Biochemist: The target is a YbaB/EbfC family DNA-binding protein from Nocardia, with this sequence: MTEDLDRLAHRVAELNAAVGEVRGTSYSPDGSVHIEVDIYGAITRLRLNEFAMEHGPERFAELIIDCHDRAHAAAVIDARSAYESVRAQQDSRGIR

The starting antibody Fv, numbered sequentially along each of its heavy (HC) and light (LC) chains, is: VH: QVQLVQSGAEVKKPGASVKVSCKAFGYTFTHSSIHWVRQAPGQGLEWVGWIFPNDGFTRYAQKFQGRVTMTRDTSISTAYMELSRLRSDDTAVYYCARFSGSSPDGLDSWGQGTMVTVSS VL: DIQMTQSPSSVSASVGDRVTIACQASQYVVYFVNWYQQRPGKAPQLLIYKASRLHSGVPSRFSGSGSGTDFTLTINSLQPEDFATYYCQQQFSQPNTFGGGTKLEIK

Structure prediction before any mutation:
């Protein structure tokens, strides 16, 4: 009973760690915006090129939104892959 | 009017290197990325990489990593692509193309192309 | 790498016809797909960006649609100057891969 609960806790911790470490990143295609996000879309890094403000506020906002959309989609895709990979490894160990 | 003018055709032997130039006109060279795209005879388009002329930052497609170098000279508004250790399957037209940050989100201006022929 | 699969690889059509060209991404690309036209011996030219937005100076007979993995370029009422090869491109992730192309020939 206690060993089974300890084994389950380790499996959950491995899955949480794998998913929680995933970041998505993107540059805007002109190079002026770089965004990194977690799987929830929270921005964990944002870097703006010095000339980014020369685009004007509407274009600049569009570049940021697009960059965020790319980065977040990438994070979600990678998180799904990471989860499935760790899950498969855990199942292999359990079946042995 | 935005224009990209490339250097002339090149004939090279396997194992050599080639350096293609792309001179930009009609916009602020440092405010747009330059992408390089190639097209083998009778084939489709293949993305090689890009450079941001402002700081010289580059990204290359993995298949060219280690063989391609993209550079620029901002004083003459010119981007360069150098491909080393040439093989016959590198025979292609090489295009430079601009991605404007103040305009559409695509490659909106293309150079005329540079034919690179690799033959023994 | 994301693969972009275009269909058909070629199509024959007459002036005045409607043509539809499909492009399928091997993974989700949101709406980051562009379309290009290439006439023989010329560089490609941008037609459509972000799946459905028409580039400046492109005739309204061209339209794009789609999101996710499935994208479409439609040409209404073909004109003589439209006989060319058309390419899709994803700009979701690098390398920014192109489709194999669709050659549009006059019947």
């Amino acid at each position: 009973m206690t060993e089974d609960l300890d084994r389950l806790a380790h499996r959950v911790a491995e899955l949480n760690a794998a998913v929680g470490e995933v970041r998505g990143t993107s540059y805007s295609p002109d190079g002026s915006v770089h965004i990194e996000v977690d799987i929830y879309g929270a921005i964990t890094r944002l870097r703006l090129n010095e000339f980014a403000m020369e685009h004007g506020p509407e274009r600049f906002a569009e570049l940021i939104i697009d960059c965020h959309d790319r980065a977040h989609a990438a994070a979600v895709i990678d998180a799904r892959s990471a989860y499935e990979s760790v899950r498969a490894q855990q199942d292999s160990r359990g079946i042995r | 009017q935005v224009q990209l003018v490339q250097s002339g055709a090149e004939v090279k032997k396997p194992g050599a290197s080639v350096k293609v130039s792309c001179k930009a006109f009609g916009y602020t060279f440092t405010h747009s990325s330059i992408h390089w795209v190639r097209q083998a005879p009778g084939q489709g388009l293949e993305w090689v990489g890009w450079i941001f002329p402002n700081d010289g930052f580059t990204r290359y497609a993995q298949k060219f990593q280690g063989r391609v170098t993209m550079t620029r000279d901002t004083s003459i508004s010119t981007a360069y692509m150098e491909l080393s250790r040439l093989r016959s399957d590198d025979t292609a037209v090489y295009y430079c193309a601009r991605f404007s940050g103040s305009s559409p989100d695509g490659l909106d201006s293309w150079g005329q192309g540079t034919m690179v022929t690799v033959s023994s | 790498d994301i693969q972009m699969t275009q269909s058909p690889s070629s199509v024959s059509a007459s002036v005045g016809d409607r043509v539809t060209i499909a492009c399928q991404a091997s993974q989700y690309v949101v709406y980051f797909v562009n379309w290009y036209q290439q006439r023989p011996g010329k560089a490609p030219q941008l037609l459509i960006y972000k799946a459905s937005r028409l580039h400046s100076g492109v005739p309204s007979r061209f339209s794009g649609s789609g999101s996710g993995t499935d994208f479409t370029l439609t040409i209404n009422s073909l004109q003589p100057e439209d006989f060319a090869t058309y390419y899709c491109q994803q700009q979701f992730s690098q390398p920014n891969t192109f489709g194999g192309g669709t050659k549009l020939e006059i019947k």

Structural biologist: All the structures and binding changes we discuss are predicted by computation, not measured.

Biochemist: What does the first step, HC D105N, do?

Structural biologist: Computed binding stays about level, so the parent sequence stands. This CDR-H3 aspartate forms a salt bridge with target R59 but lies near the target's acidic E62 and D66. Asparagine only grazes target L63 and D66, and the HC G101 backbone loses its hydrogen bond to target R59. Lost attraction may cancel the relief from repulsion.

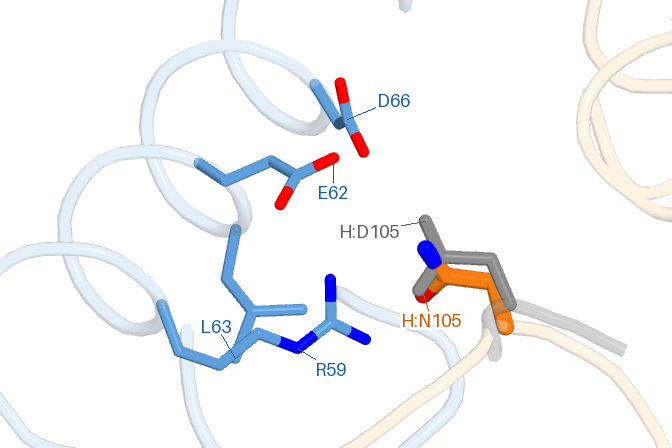
HC D105N near target R59, E62, L63 and D66, with the old side chain gray, the new one orange and target residues blue. The close-ups each come from a single predicted structure, whose polar contacts are dashed; some don't hold up in repeat predictions, and the text doesn't count them.

Biochemist: What about LC Y31R, in CDR-L1?

Structural biologist: Computed binding goes up sharply, and this becomes the parent sequence. Tyrosine hydrogen-bonds to target D69, whereas arginine forms salt bridges with both D66 and D69. Those aspartates sit about a helical turn apart, which probably suits a long, positively charged side chain able to span them.

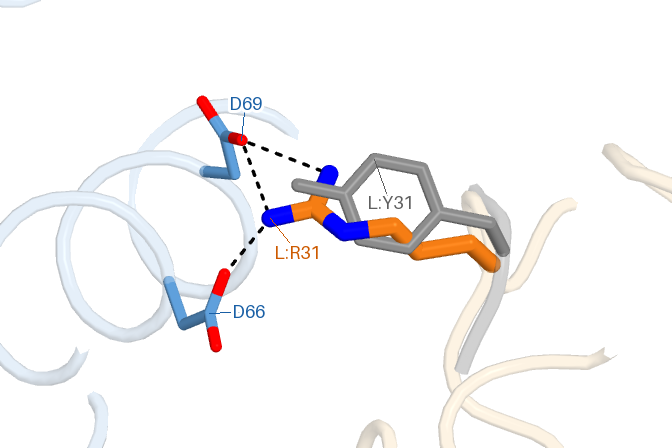
LC Y31R with target D66 and D69.

Biochemist: And LC F92V, in CDR-L3?

Structural biologist: There is little change in computed binding, and phenylalanine stays. Its ring lies along target R70, A73, A74 and I77, while valine reaches only A73. LC Y28 also leaves target A73, but new contacts may compensate: LC Q27 meets target I77, and the HC S102 backbone hydrogen-bonds to target R59.

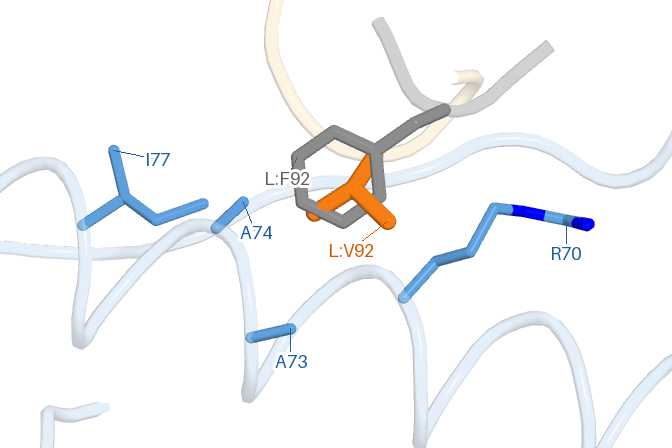
LC F92V with target R70, A73, A74 and I77.

Biochemist: How do HC S33A and HC D105G fare together?

Structural biologist: Computed binding goes up, and both enter the parent sequence. In CDR-H1, serine's hydrogen bond to the target P29 backbone gives way to alanine resting against target D30, with a hydrogen bond between their backbones. Glycine only brushes target P29, but it removes a negative charge beside target D66. Either change could outweigh the backbone hydrogen bonds lost from HC S103 to target R59 and from LC Q91 to target R70, so neither gets sole credit.

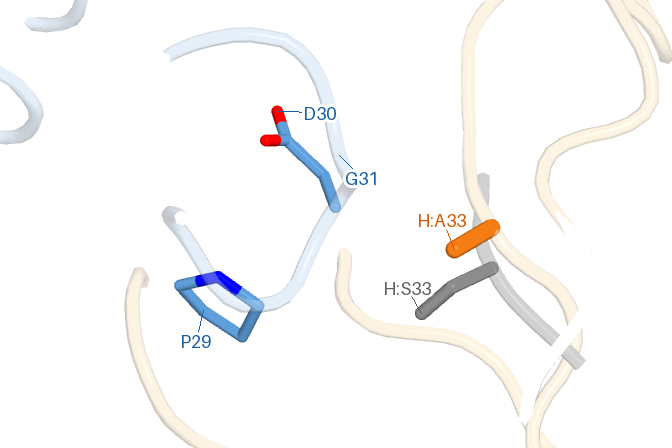
HC S33A with target P29, D30 and G31.

Biochemist: What happens with HC W50N plus LC F92K?

Structural biologist: The pair sends computed binding down and is not kept. The CDR-H2 tryptophan covers target Y27 and G31, where asparagine finds no lasting contact. Lysine merely skims target R70, A73 and I77, and HC A33 and H35 lose their hold on the target's P29 and D30. Removing aromatic surface is a likely cause, though the two substitutions cannot be separated.

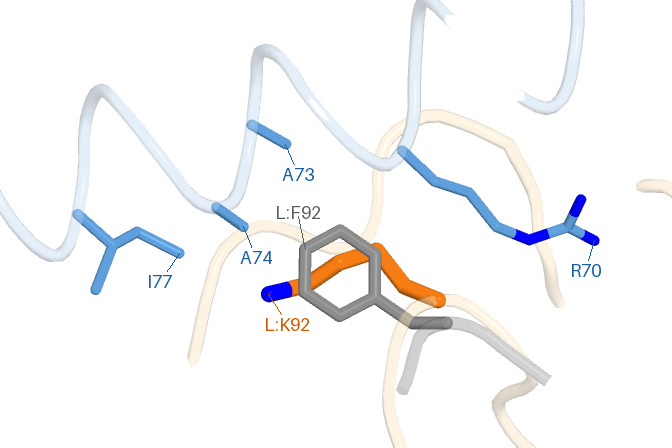
LC F92K with target R70, A73, A74 and I77.

Biochemist: What does LC F92Y give?

Structural biologist: Computed binding goes down steeply, so the parent sequence is unchanged. The variant cannot be placed reliably on the target, leaving no new contacts to interpret. Perhaps the spot phenylalanine fills against the target helix cannot accommodate an added hydroxyl.

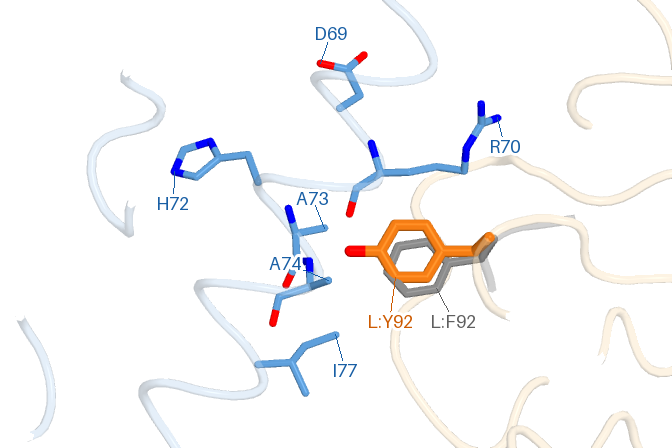
LC F92Y laid onto the parent sequence's pose, with target D69, R70, H72, A73, A74 and I77.

Biochemist: And HC T30W combined with LC R31Y?

Structural biologist: Computed binding goes down, and neither is carried forward. In CDR-H1, tryptophan settles against target F51, which threonine hardly reaches, and LC Y28 picks up target I77. However, tyrosine replaces the salt bridges to target D66 and D69 with a hydrogen bond to D69, which plausibly costs more than the packing returns.

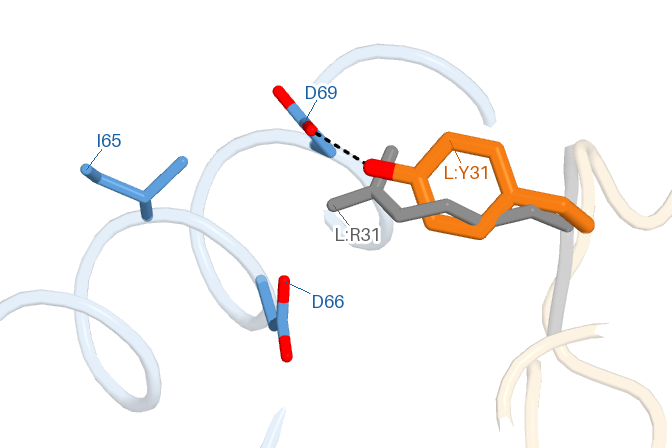
LC R31Y with target I65, D66 and D69.

Biochemist: How about HC F99M, in CDR-H3?

Structural biologist: That takes computed binding down, so it is set aside. Phenylalanine rests on target P29, and methionine touches both P29 and D30. HC F52 also gains target D30, but HC H35 loses its hydrogen bond to the target P29 backbone. That loss, or methionine's flexibility, may be responsible.

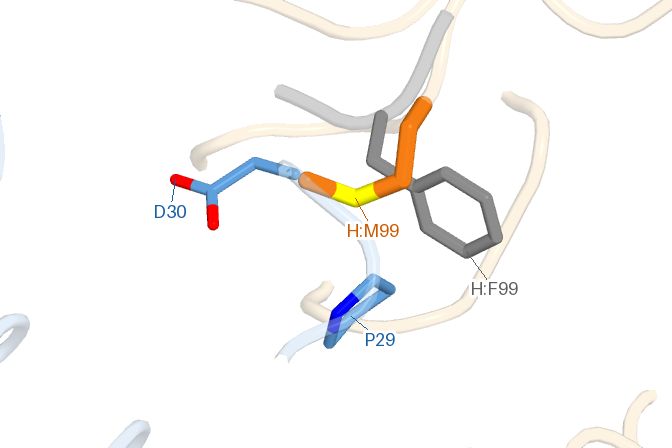
HC F99M with target P29 and D30.

Biochemist: What does LC R31Y do alone?

Structural biologist: Computed binding goes down a long way, and arginine stays. The salt bridges to target D66 and D69 again give way to a hydrogen bond to D69, and a new contact between HC P104 and target E62 does not make up for it. This supports a preference for positive charge here. It also suggests that HC T30W cushions the loss when the two are paired.

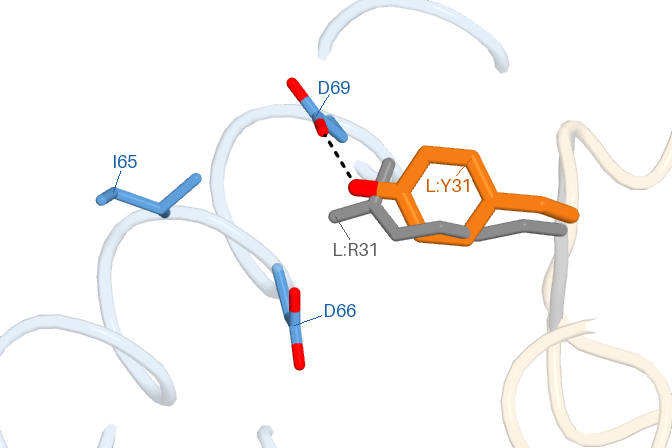
LC R31Y beside target I65, D66 and D69.

Biochemist: And LC F92V on the current parent sequence?

Structural biologist: This time computed binding goes down, so valine is not adopted. It keeps target A73 and A74 but gives up R70 and I77. Although LC I2 and Q27 now reach target I77, HC A33, H35 and W50 lose contacts with the target loop from P29 to G31. The cost of a substitution evidently can depend on the surrounding sequence.

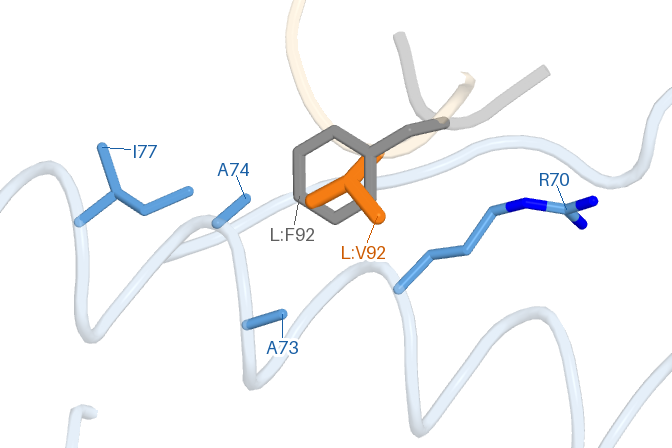
LC F92V beside target R70, A73, A74 and I77.

Biochemist: What comes of HC H31G with LC Q91D?

Structural biologist: Computed binding is essentially unchanged, and the parent sequence stands. The CDR-H1 histidine lies against target F51 and hydrogen-bonds to E54, while glycine instead bonds to target H55 through its backbone. In CDR-L3, aspartate keeps glutamine's contact with target P29 and adds a salt bridge and a backbone hydrogen bond to R70. Among other shifts, HC A33 loses its bond to target D30 and LC F92 leaves target I77, so gains and losses may balance.

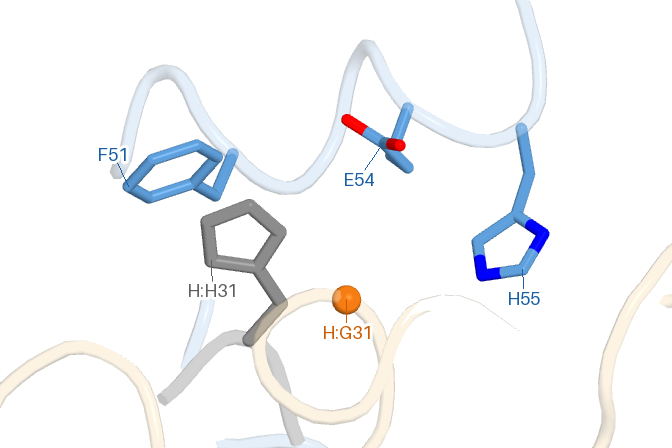
HC H31G with target F51, E54 and H55.

Biochemist: And LC Q91E together with LC F92W?

Structural biologist: Computed binding goes far down, and both are dropped. In the parent sequence these positions touch target P29 and the helix from R70 to I77, but the variant has no dependable predicted arrangement. Given the tyrosine result, an oversized ring at LC 92 is a reasonable suspect, though glutamate could contribute.

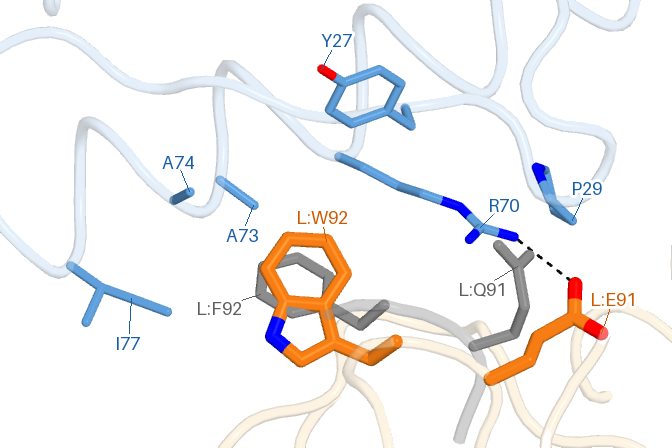
LC Q91E and LC F92W with target Y27, P29, R70, A73, A74 and I77.

Biochemist: What is the effect of HC N54M, in CDR-H2?

Structural biologist: Computed binding goes down, so asparagine remains. It only brushes target N49 and F51, whereas methionine sits against F51. HC H31 gains a backbone hydrogen bond to target H55, and HC R59 engages target Y27. Meanwhile HC W50 leaves target Y27 and HC A33 loses its bond to target D30, which may matter more than the gains.

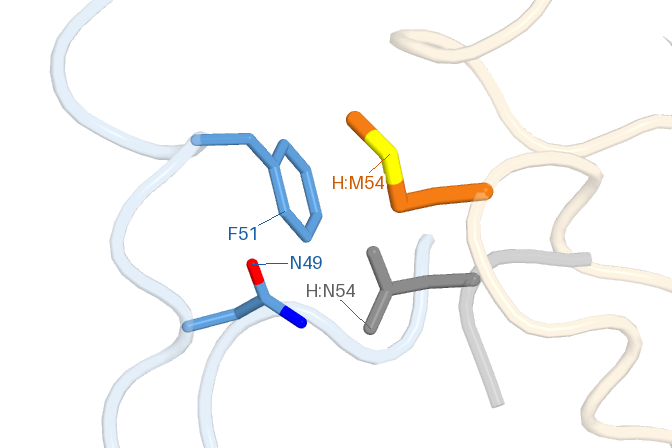
HC N54M with target N49 and F51.

Biochemist: How does HC F99W fare?

Structural biologist: With tryptophan, computed binding goes down, and it is not kept. The larger ring adds target D30 to the P29 contact, and HC F52, R59 and P104 gain packing, but LC Q91 comes away from target P29. Crowding is possible, though the contacts give no clear explanation.

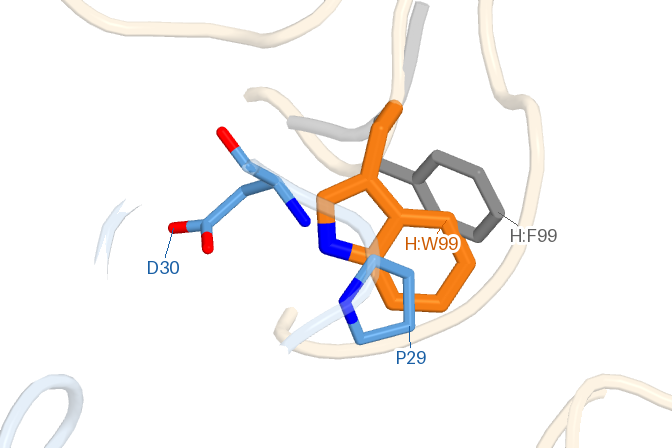
HC F99W with target P29 and D30.

Biochemist: What about HC A33S plus LC Q91T?

Structural biologist: This step brings computed binding down, leaving the parent sequence as it is. Serine still touches target D30 but trades alanine's backbone bond there for a hydrogen bond to the P29 backbone. Threonine gives up glutamine's packing against target P29 and hydrogen-bonds to R70. A poorer fit to the target loop could come from either substitution.

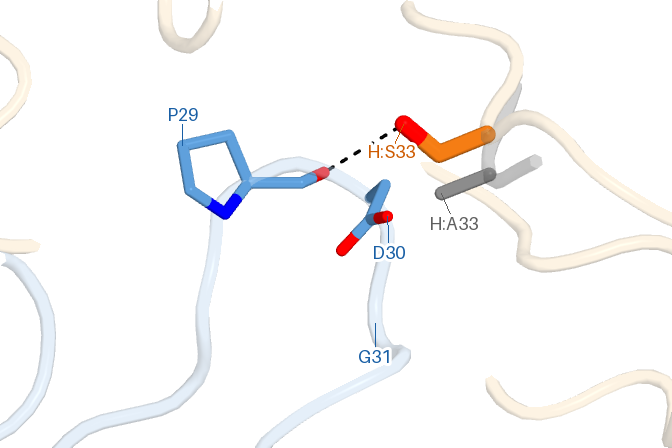
HC A33S with target P29, D30 and G31.

Biochemist: And HC F99P?

Structural biologist: Computed binding goes up, and proline joins the parent sequence. It contacts target D30 as well as P29. The LC Q91 backbone regains its hydrogen bond to target R70, while HC G101 loses its own to target R59. Methionine and tryptophan reach D30 too, so that contact cannot alone explain the gain. Proline's compact ring may instead hold CDR-H3 in a favorable shape.

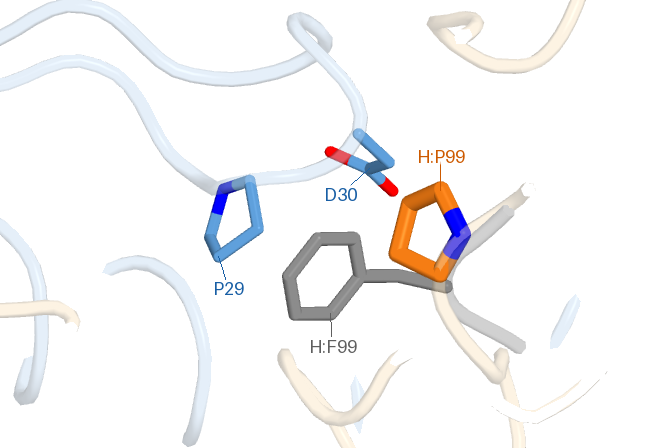
HC F99P with target P29 and D30.

Biochemist: Which design ranks highest overall?

Structural biologist: The one carrying HC S33A, HC F99P, HC D105G and LC Y31R, whose computed binding is far above that of the starting design. Its sequence is: VH: QVQLVQSGAEVKKPGASVKVSCKAFGYTFTHSAIHWVRQAPGQGLEWVGWIFPNDGFTRYAQKFQGRVTMTRDTSISTAYMELSRLRSDDTAVYYCARPSGSSPGGLDSWGQGTMVTVSS VL: DIQMTQSPSSVSASVGDRVTIACQASQYVVRFVNWYQQRPGKAPQLLIYKASRLHSGVPSRFSGSGSGTDFTLTINSLQPEDFATYYCQQQFSQPNTFGGGTKLEIK

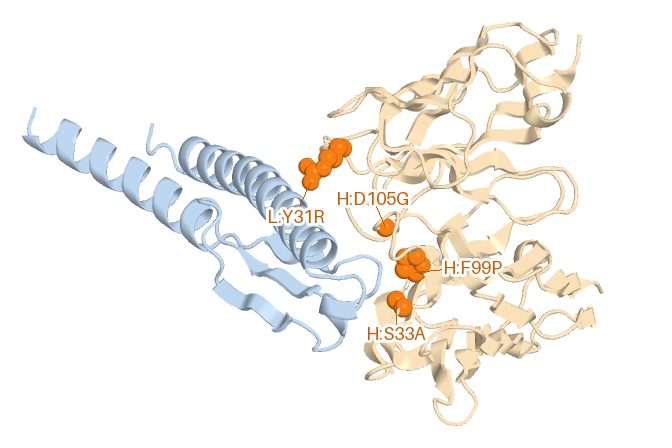
The whole final complex, with the target pale blue, the binder pale orange and the side chains that differ from the start as orange spheres.

Biochemist: So what does this target want from a binder?

Structural biologist: The predictions favor positive charge facing the acidic stretch of its helix. The clearest case is LC R31 against target D66 and D69, accompanied by LC K50 against target E62 and D66, and LC R53 against target E62. Farther along, they favor phenylalanine at LC 92 across target R70, A73, A74 and I77.

Around the target loop from P29 to G31, they favor compact residues: proline at HC 99, and alanine at HC 33 paired with glycine at HC 105. Aromatic HC W50, F52 and F57 cover target Y27, G31 and N49 between them, although no step isolates their contributions.

They disfavor tyrosine at LC 31, tyrosine or valine at LC 92, methionine or tryptophan at HC 99, and methionine at HC 54. Added contacts alone do not ensure that computed binding goes up, particularly when the hydrogen bonds from HC A33 or H35 to the target loop's backbone are lost in exchange.